# Fitting a minibinder to a DapH/DapD/GlmU-related protein

The target was a DapH/DapD/GlmU-related protein from Anaerococcus, possibly a single domain of it: MEYAYPINVGDNVWIGAGVTINPGVSIGENSVIGSSSVVTKDIPANSLAFGNPCRVIRKITEDDKLTNYNR

The starting binder had 79 residues: SVLFRIIRLLMSVQDGELSEEEIEEIAREFPNVDIEKVEKLFENILEGVKEVETNPEEVKRLEKAIELVLKAFKKVLNQ

A model of the two together, with the target as the first chain:
Amino acid sequence: MEYAYPINVGDNVWIGAGVTINPGVSIGENSVIGSSSVVTKDIPANSLAFGNPCRVIRKITEDDKLTNYNR
Amino acid sequence: SVLFRIIRLLMSVQDGELSEEEIEEIAREFPNVDIEKVEKLFENILEGVKEVETNPEEVKRLEKAIELVLKAFKKVLNQ
Repeated sequence: MEYAYPINVGDNVWIGAGVTINPGVSIGENSVIGSSSVVTKDIPANSLAFGNPCRVIRKITEDDKLTNYNR
Repeated sequence: SVLFRIIRLLMSVQDGELSEEEIEEIAREFPNVDIEKVEKLFENILEGVKEVETNPEEVKRLEKAIELVLKAFKKVLNQ
């Protein structure tokens, strides 16, 4: 019998439907995990990650300028 | 951030959680968005997902979600 290692999820994390997160994994703040992903390793903060196994596909940074001003 | 919120909107649409009306309501929260930059962002995300995602149905859902979100932004910004 194995006691579960905790999963740690930072602030402001969005996790899609059907995501599996292995025991002991930490997901850093301000990250987005895409649907149906299988998270087998820690995900750094400010990351968009997808897949099985889940991999970071890009950073989510404060310097992206999608608007005329930074809000 | 605006980037985070728009990515979250895209992912929510991919999950099938939002009607077209709900997508439009959320898009109105971003009246100053630059649609061309959003298109480039979504193309970048799609390219990345295609490299890591092996289920073609997930890719199709993302492509549809991109279409719906861009349609909503174009509609609300052309009022």

The binder's first and third helices covered a hydrophobic strip of the target, including W14, V32, L48, F50, I57 and I60. At one end lay the target's A17 and S35, and at the other its tail, around L66, ran alongside a binder loop.

All structures and outcomes here came from computation, with nothing measured experimentally. Each round made three binder mutations in the reference, the best design so far, and only an improvement replaced it.

## The ends of helix 1

Round 1 introduced L3I, D15E and E58I. L3 had rested on target I60 and L66, D15 had hydrogen-bonded to target S35 and the A17 backbone, and E58 to target S36. The modelled interface improved, and all three mutations entered the reference. I3 kept its partners, while I58 gave up the hydrogen bond. E15 retained its bonds and also lay against target W14, G16 and A17. Its extra reach may have helped, but no mutation was tested alone.

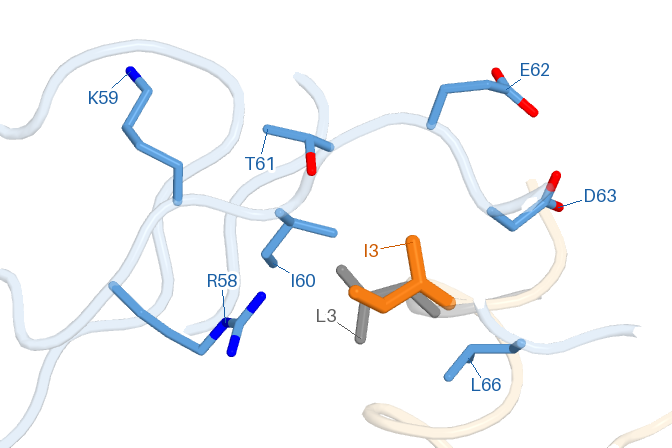
L3I near target I60 and L66, with the old side chain gray, the new one orange and target residues blue. The close-ups each come from a single predicted structure, whose polar contacts are dashed; the text follows the consensus of the predictions, so the two can differ.

Round 2 combined V2L, I3Q and D34N. V2 and I3 had both touched target L66, I3 also met I60, and D34 had paired backbones with L66. The modelled interface held steady. Q3 added hydrogen bonds to target R58, D64 and the T61 backbone, and N34 reached T67 and N68. The cost of partly burying a polar group may have offset those bonds.

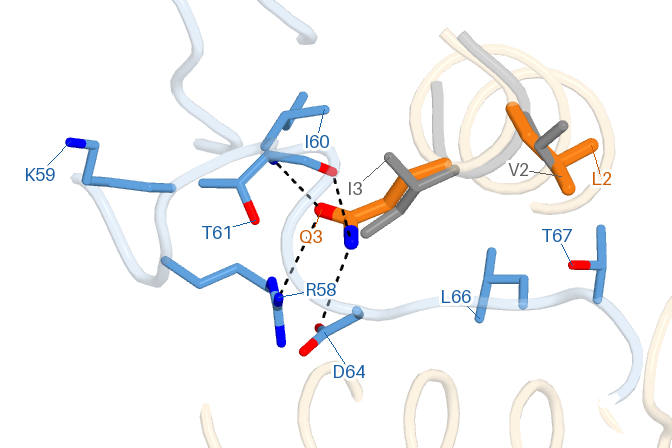
I3Q and V2L near target R58, I60, D64 and L66.

## Helix 3 and the loop before it

In round 3 came N32E, G48E and V52M. N32 had paired backbones with target N68, G48 had grazed target I57, and V52 had nestled among target F50, R55 and I57. The modelled interface deteriorated. E32 added target Y69 and E48 leaned on I57, but M52 lost F50. A long, flexible chain perhaps fitted there less well than compact valine.

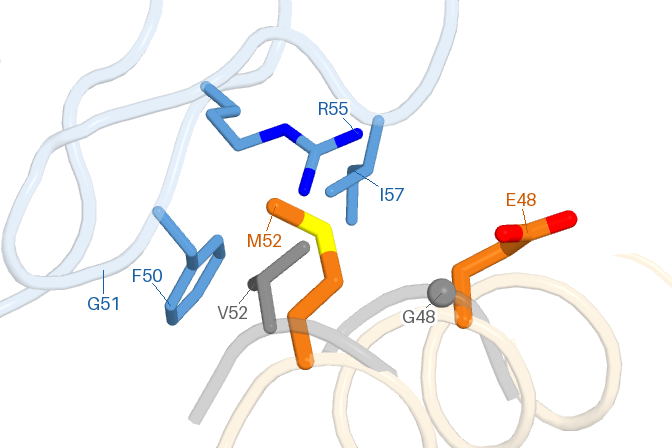
V52M and G48E beside target F50, R55 and I57.

Round 4 tried N32Q, I45F and V52A, changing the same loop residue and valine along with I45, which had touched target L48. This time the modelled interface deteriorated sharply. Q32 kept the backbone bond and F45 spread onto target F50 and I57, but A52 retained only R55, and binder N44 lost its bond to target R58. The ring may have displaced the helix while alanine left a gap.

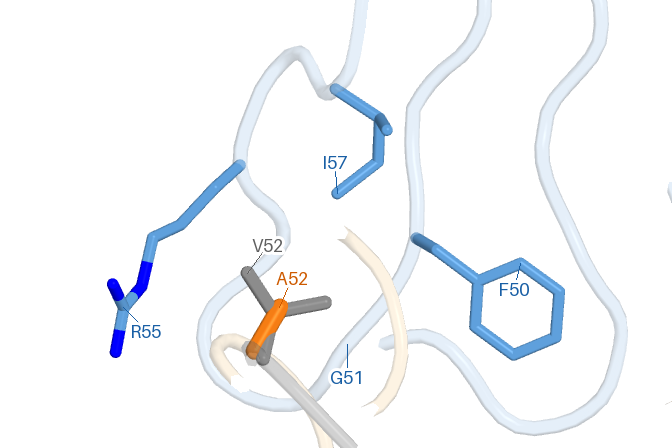
V52A beside target F50, R55 and I57.

D34Q, K37S and G48Y made up round 5. D34 had bonded to the target's L66 backbone, K37 to its K65 backbone, and G48 had sat near its I57. The result was a poorer modelled interface. Both bonds survived, Q34 reached target T67 and N68, and Y48 met I57, though S37 lay less closely against K65. Tyrosine might have been too bulky for glycine's place, but the contacts showed no clear cause.

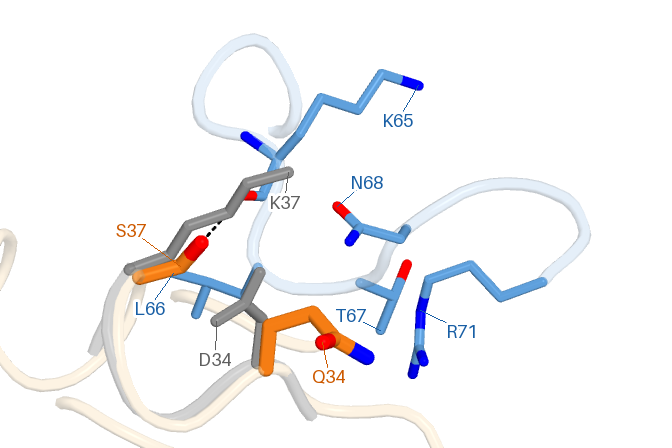
D34Q and K37S along target K65 to N68.

## Around target I60 and L66

Round 6 brought I3T, I7L and V33A. I3 had contacted target I60 and L66, I7 target V32 and I60, and V33 target L66. The modelled interface was essentially unchanged. T3 hydrogen-bonded to target T61 and E62, whereas L7 lost V32 and A33 withdrew from L66. Binder I6 and V38 moved against L66, so gains and losses plausibly cancelled.

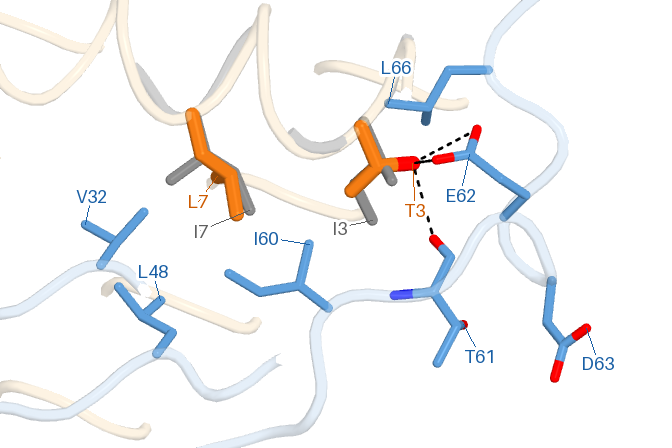
I3T and I7L near target V32, I60, E62 and L66.

Round 7 made F4L, L41V and G48Y. F4 had spanned target N12, N30, V32 and I60, L41 had leaned on target R58, and G48 had hardly reached target I57. The modelled interface deteriorated. L4 kept only N30 and I60, V41 fell short of R58, and Y48 again met I57. Either lost packing or crowding by the tyrosine could have been responsible.

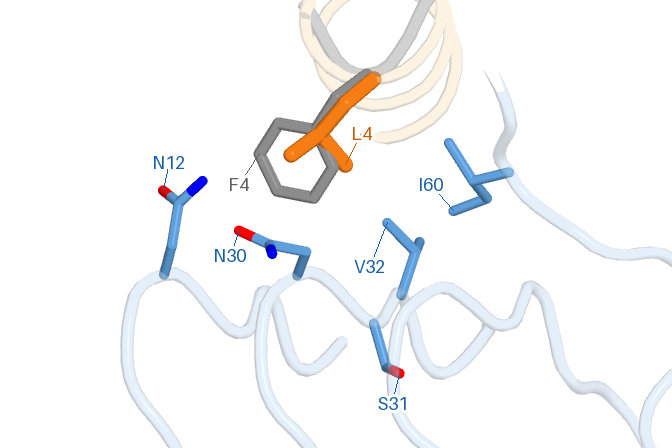
F4L near target N12, N30, V32 and I60.

For round 8, the mutations were D34Q, L41Y and E51K, at residues that had respectively paired with target L66, rested on R58 and brushed R55. They made little difference to the modelled interface. Q34 gained a hydrogen bond to target N68 and Y41 one to R58, while K51 had no lasting partner. Such bonds may have added little because they competed with water.

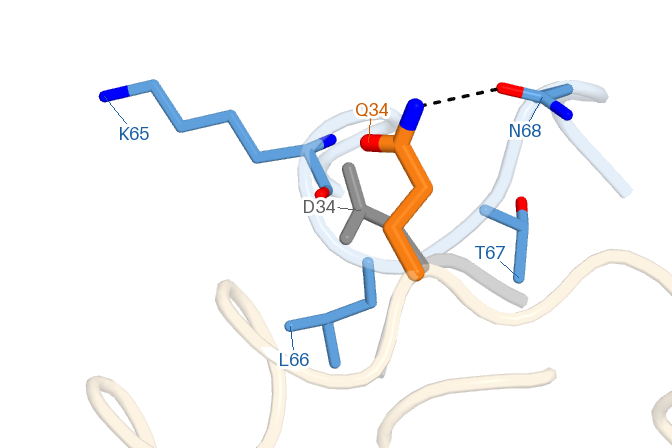
D34Q alongside target L66, T67 and N68.

## The strip from target F50 to N12

Round 9 tested K37E, V52T and I58N. K37 had bonded to the target's K65 backbone, V52 had sat among its F50, R55 and I57, and I58 had skimmed its S35 and S36. The modelled interface weakened. E37 lost the bond, N58 stayed peripheral, and T52 traded valine's partners for target P53. Threonine resembles valine in shape, so its hydroxyl may have been unwelcome in this largely nonpolar spot.

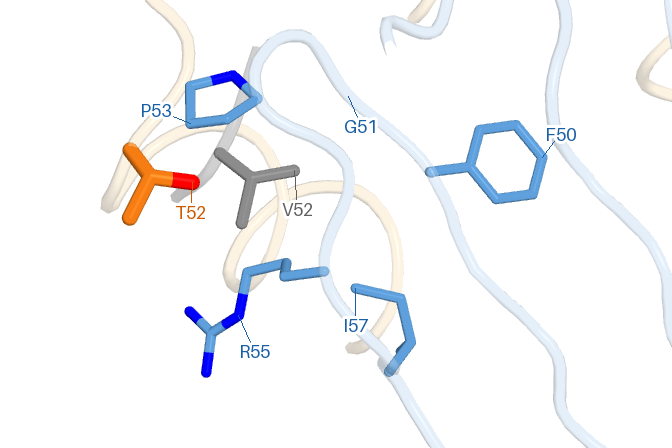
V52T near target F50, P53, R55 and I57.

Three tyrosines arrived in round 10: F4Y, M11Y and V52Y. F4 had covered the target from N12 to I60, M11 had touched its W14, V32 and F50, and V52 its F50, R55 and I57. The modelled interface deteriorated. Y4 hydrogen-bonded to target N12 and Y52 to the target's S35 backbone, but Y11 lost F50 and Y52 left R55 and I57. Binder E15 also slipped from target G16 and A17, suggesting that the rings had shifted the fit.

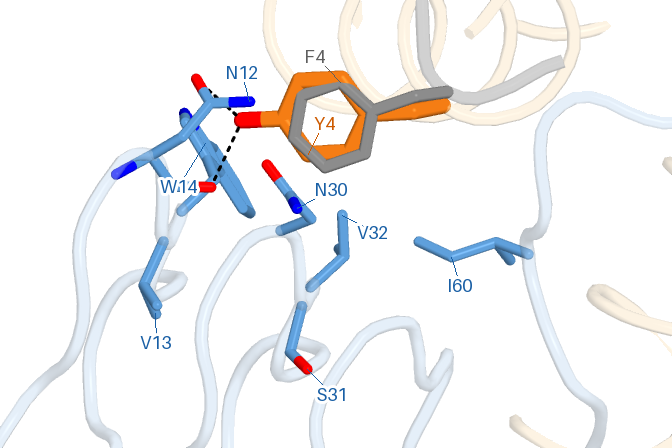
F4Y near target N12, N30, V32 and I60.

## Helix 1 and the flanking contacts

Round 11 applied R8N, Q14E and D34G. R8 had lain on target W14, Q14 had loosely approached target S35 and F50, and D34 had paired with target L66. The modelled interface stayed level. N8 still met W14, and E14 hydrogen-bonded to S35. Even G34 kept the L66 pairing, as expected for a bond made by the backbone.

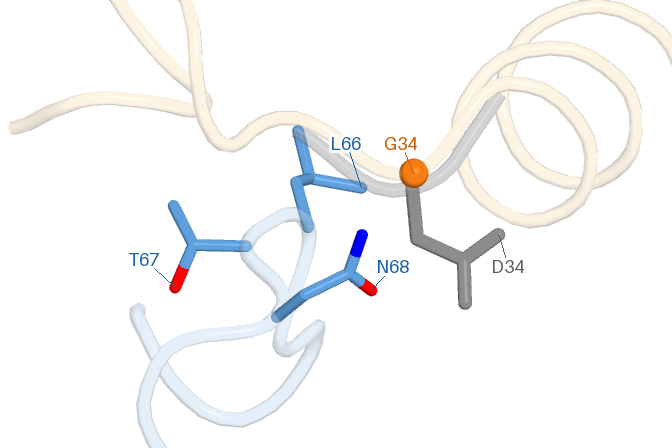
D34G alongside target L66, T67 and N68.

Round 12 joined F4Y with E15D and K37G. F4 had reached target N12, N30, V32 and I60, E15 had engaged target W14, G16, A17 and S35, and K37 had bonded to target K65. No appreciable change followed in the modelled interface. Y4 added bonds to N12, D15 kept its bonds but lost its packing, and G37 largely let go. These effects may have balanced, leaving the value of glutamate at 15 uncertain.

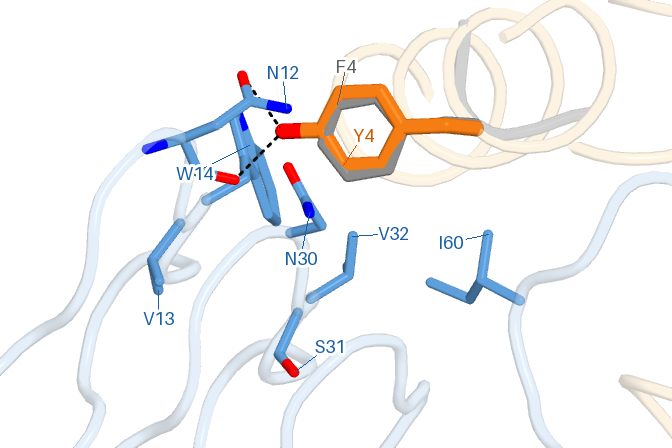
F4Y with target N12, W14, N30 and V32.

F4H, I6L and M11A followed in round 13. F4 and M11 had shared target V32, M11 had also bridged target W14 and F50, and I6 had grazed target L66. The modelled interface deteriorated. H4 bonded to the target's N12 and N30 backbones and L6 remained marginal, but neither H4 nor A11 reached V32, and A11 lost F50 too. Uncovering this hydrophobic surface was a likely cost.

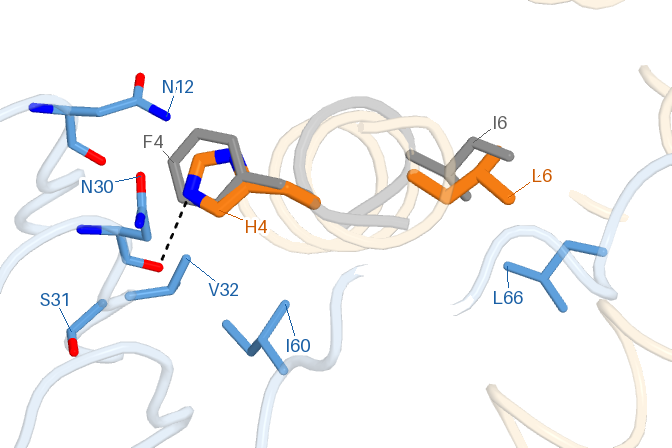
F4H and I6L near target N12, N30, I60 and L66.

In round 14, R8N, N44A and E51Y replaced residues that had lain on target W14, hydrogen-bonded to R58 and brushed R55, respectively. The modelled interface came out worse. N8 kept W14 and Y51 stayed distant, while A44 lost the bond. Since R8N had been tolerated in round 11, suspicion fell on the other two, without separating them.

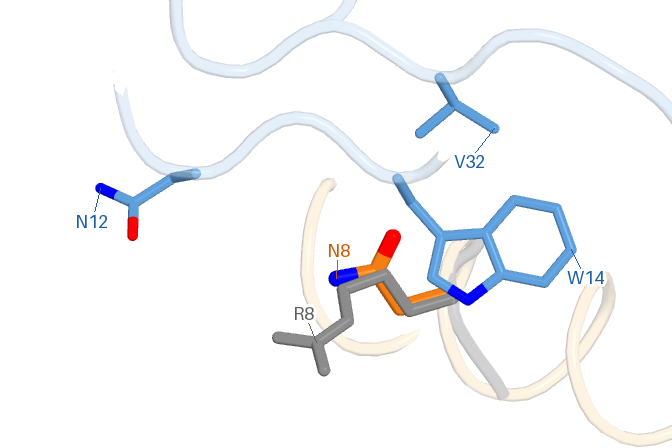
R8N beside target N12, W14 and V32.

## Target N30 and the tail

Round 15 consisted of F4L, D34N and L77A. F4 had touched target N12, N30, V32 and I60, D34 had paired with target L66, and L77 had no persistent partner. The modelled interface improved, making this the reference. L4 kept only N30 and I60, and A77 stayed off the target. N34 preserved the pairing and hydrogen-bonded to target N68, which may have secured the tail. Yet F4L and D34N had each appeared earlier without a gain, so the credit belonged to the combination.

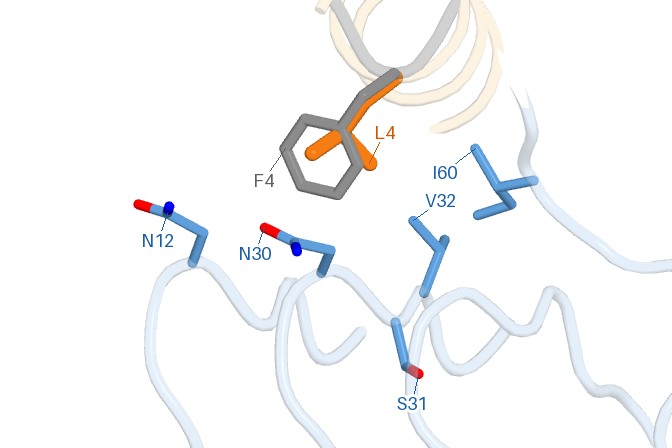
F4L beside target N30, V32 and I60.

Round 16 made L4Y, Q14L and N34S. L4 had contacted target N30 and I60, Q14 had hovered near target S35 and F50, and N34 had bonded to target L66 and N68. The modelled interface deteriorated. Y4 bonded to target N12 and L14 settled on F50, but S34 kept only the backbone pairing. Losing N68 may have mattered, although that contact had not guaranteed a gain before.

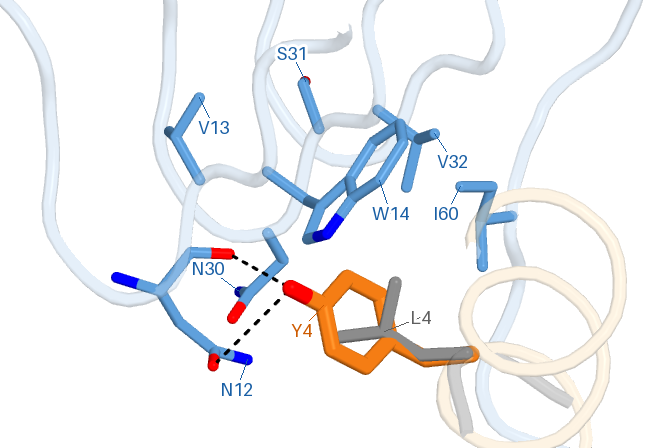
L4Y near target N12, N30, V32 and I60.

## From target W14 to R58 and K65

R8K, K37A and G48E formed round 17. R8 had rested on target W14, K37 had bonded to target K65, and G48 had sat near target I57. The modelled interface was about as good as before. K8 added a bond to target N12, and A37 kept only target L66. E48 formed a salt bridge with target R58 as binder L41 and N44 lost their hold on it, apparently an even exchange.

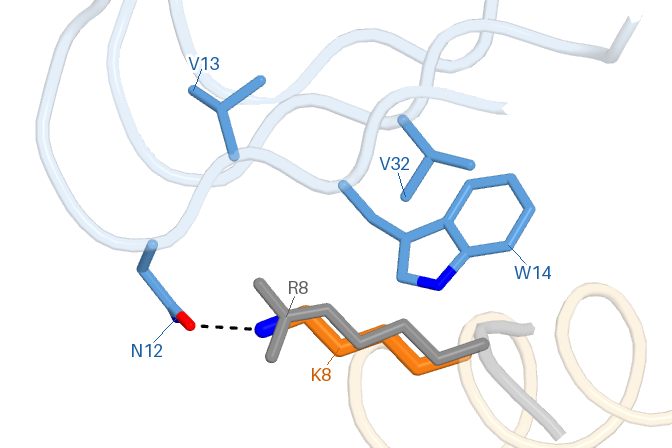
R8K beside target N12 and W14.

Round 18 introduced I3M, M11F and G48L. I3 had touched target I60, D64 and L66, M11 target W14, V32 and F50, and G48 had only skimmed target I57. The modelled interface deteriorated. M3 traded D64 for target R58 and T61, F11 added target L48, and L48 on the binder met I57 and R58, which binder L41 lost. Larger side chains may have crowded an already close fit.

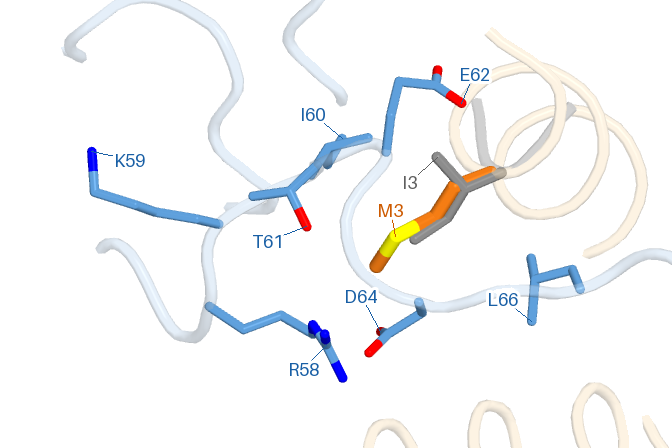
I3M near target R58, I60, T61 and L66.

Round 19 combined S12T, K37A and E39K. S12 had grazed target W14, K37 had bonded to the target's K65 backbone, and E39 had no regular partner. The modelled interface remained much the same. T12 and K39 stayed peripheral, while A37 lost the bond but still touched target L66, again suggesting that the lysine was dispensable.

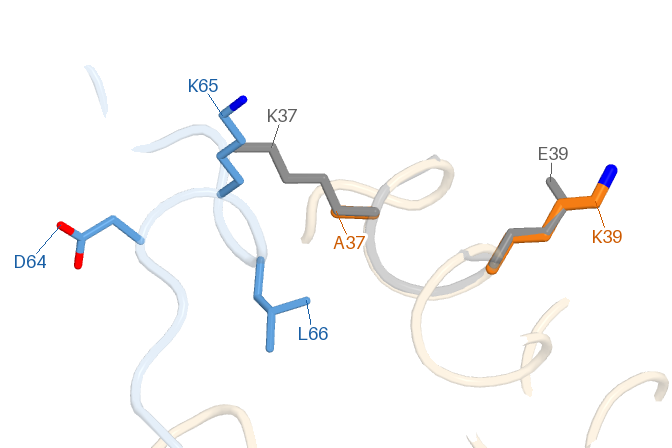
K37A and E39K with target D64, K65 and L66.

## What this target wants

The best design came from round 15 and carried L3I, F4L, D15E, D34N, E58I and L77A. Its modelled interface was confidently predicted and far better than the starting one.

Its sequence was: SVILRIIRLLMSVQEGELSEEEIEEIAREFPNVNIEKVEKLFENILEGVKEVETNPEIVKRLEKAIELVLKAFKKVANQ

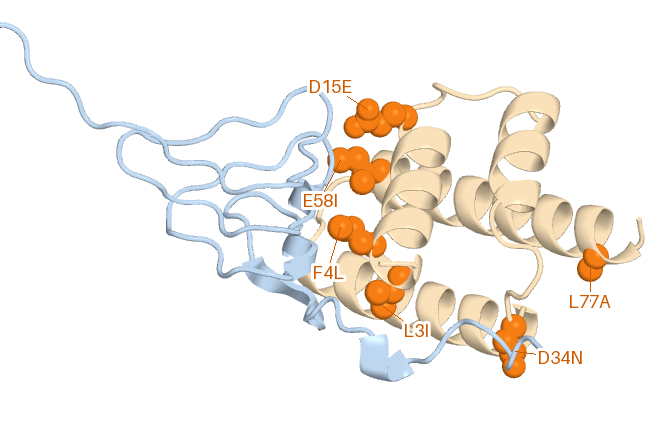
The final complex, with the target pale blue, the binder pale orange and side chains that differ from the start as orange spheres.

The predictions favored moderately sized hydrophobic side chains along the strip: binder I3, L4 and I7 around target I60, M11 across target W14, V32 and F50, and I45, V49 and V52 over target L48, F50 and I57. Every round that replaced M11 or V52 fared worse, though always with other mutations present.

At the edges, the best model used an acidic residue at binder 15 to bond with target A17 and S35, L41 and N44 against target R58, and backbone pairing from binder 32 and 34 to the target's tail. Asparagine at 34 also reached N68. Positions 3, 8 and 37 tolerated some variation.

The predictions argued against rings at 11 or 52, shrinking either to alanine, a polar residue at 52, and bulky hydrophobic groups at 48. They favored preserving the close nonpolar fit, since extra hydrogen bonds often brought no gain.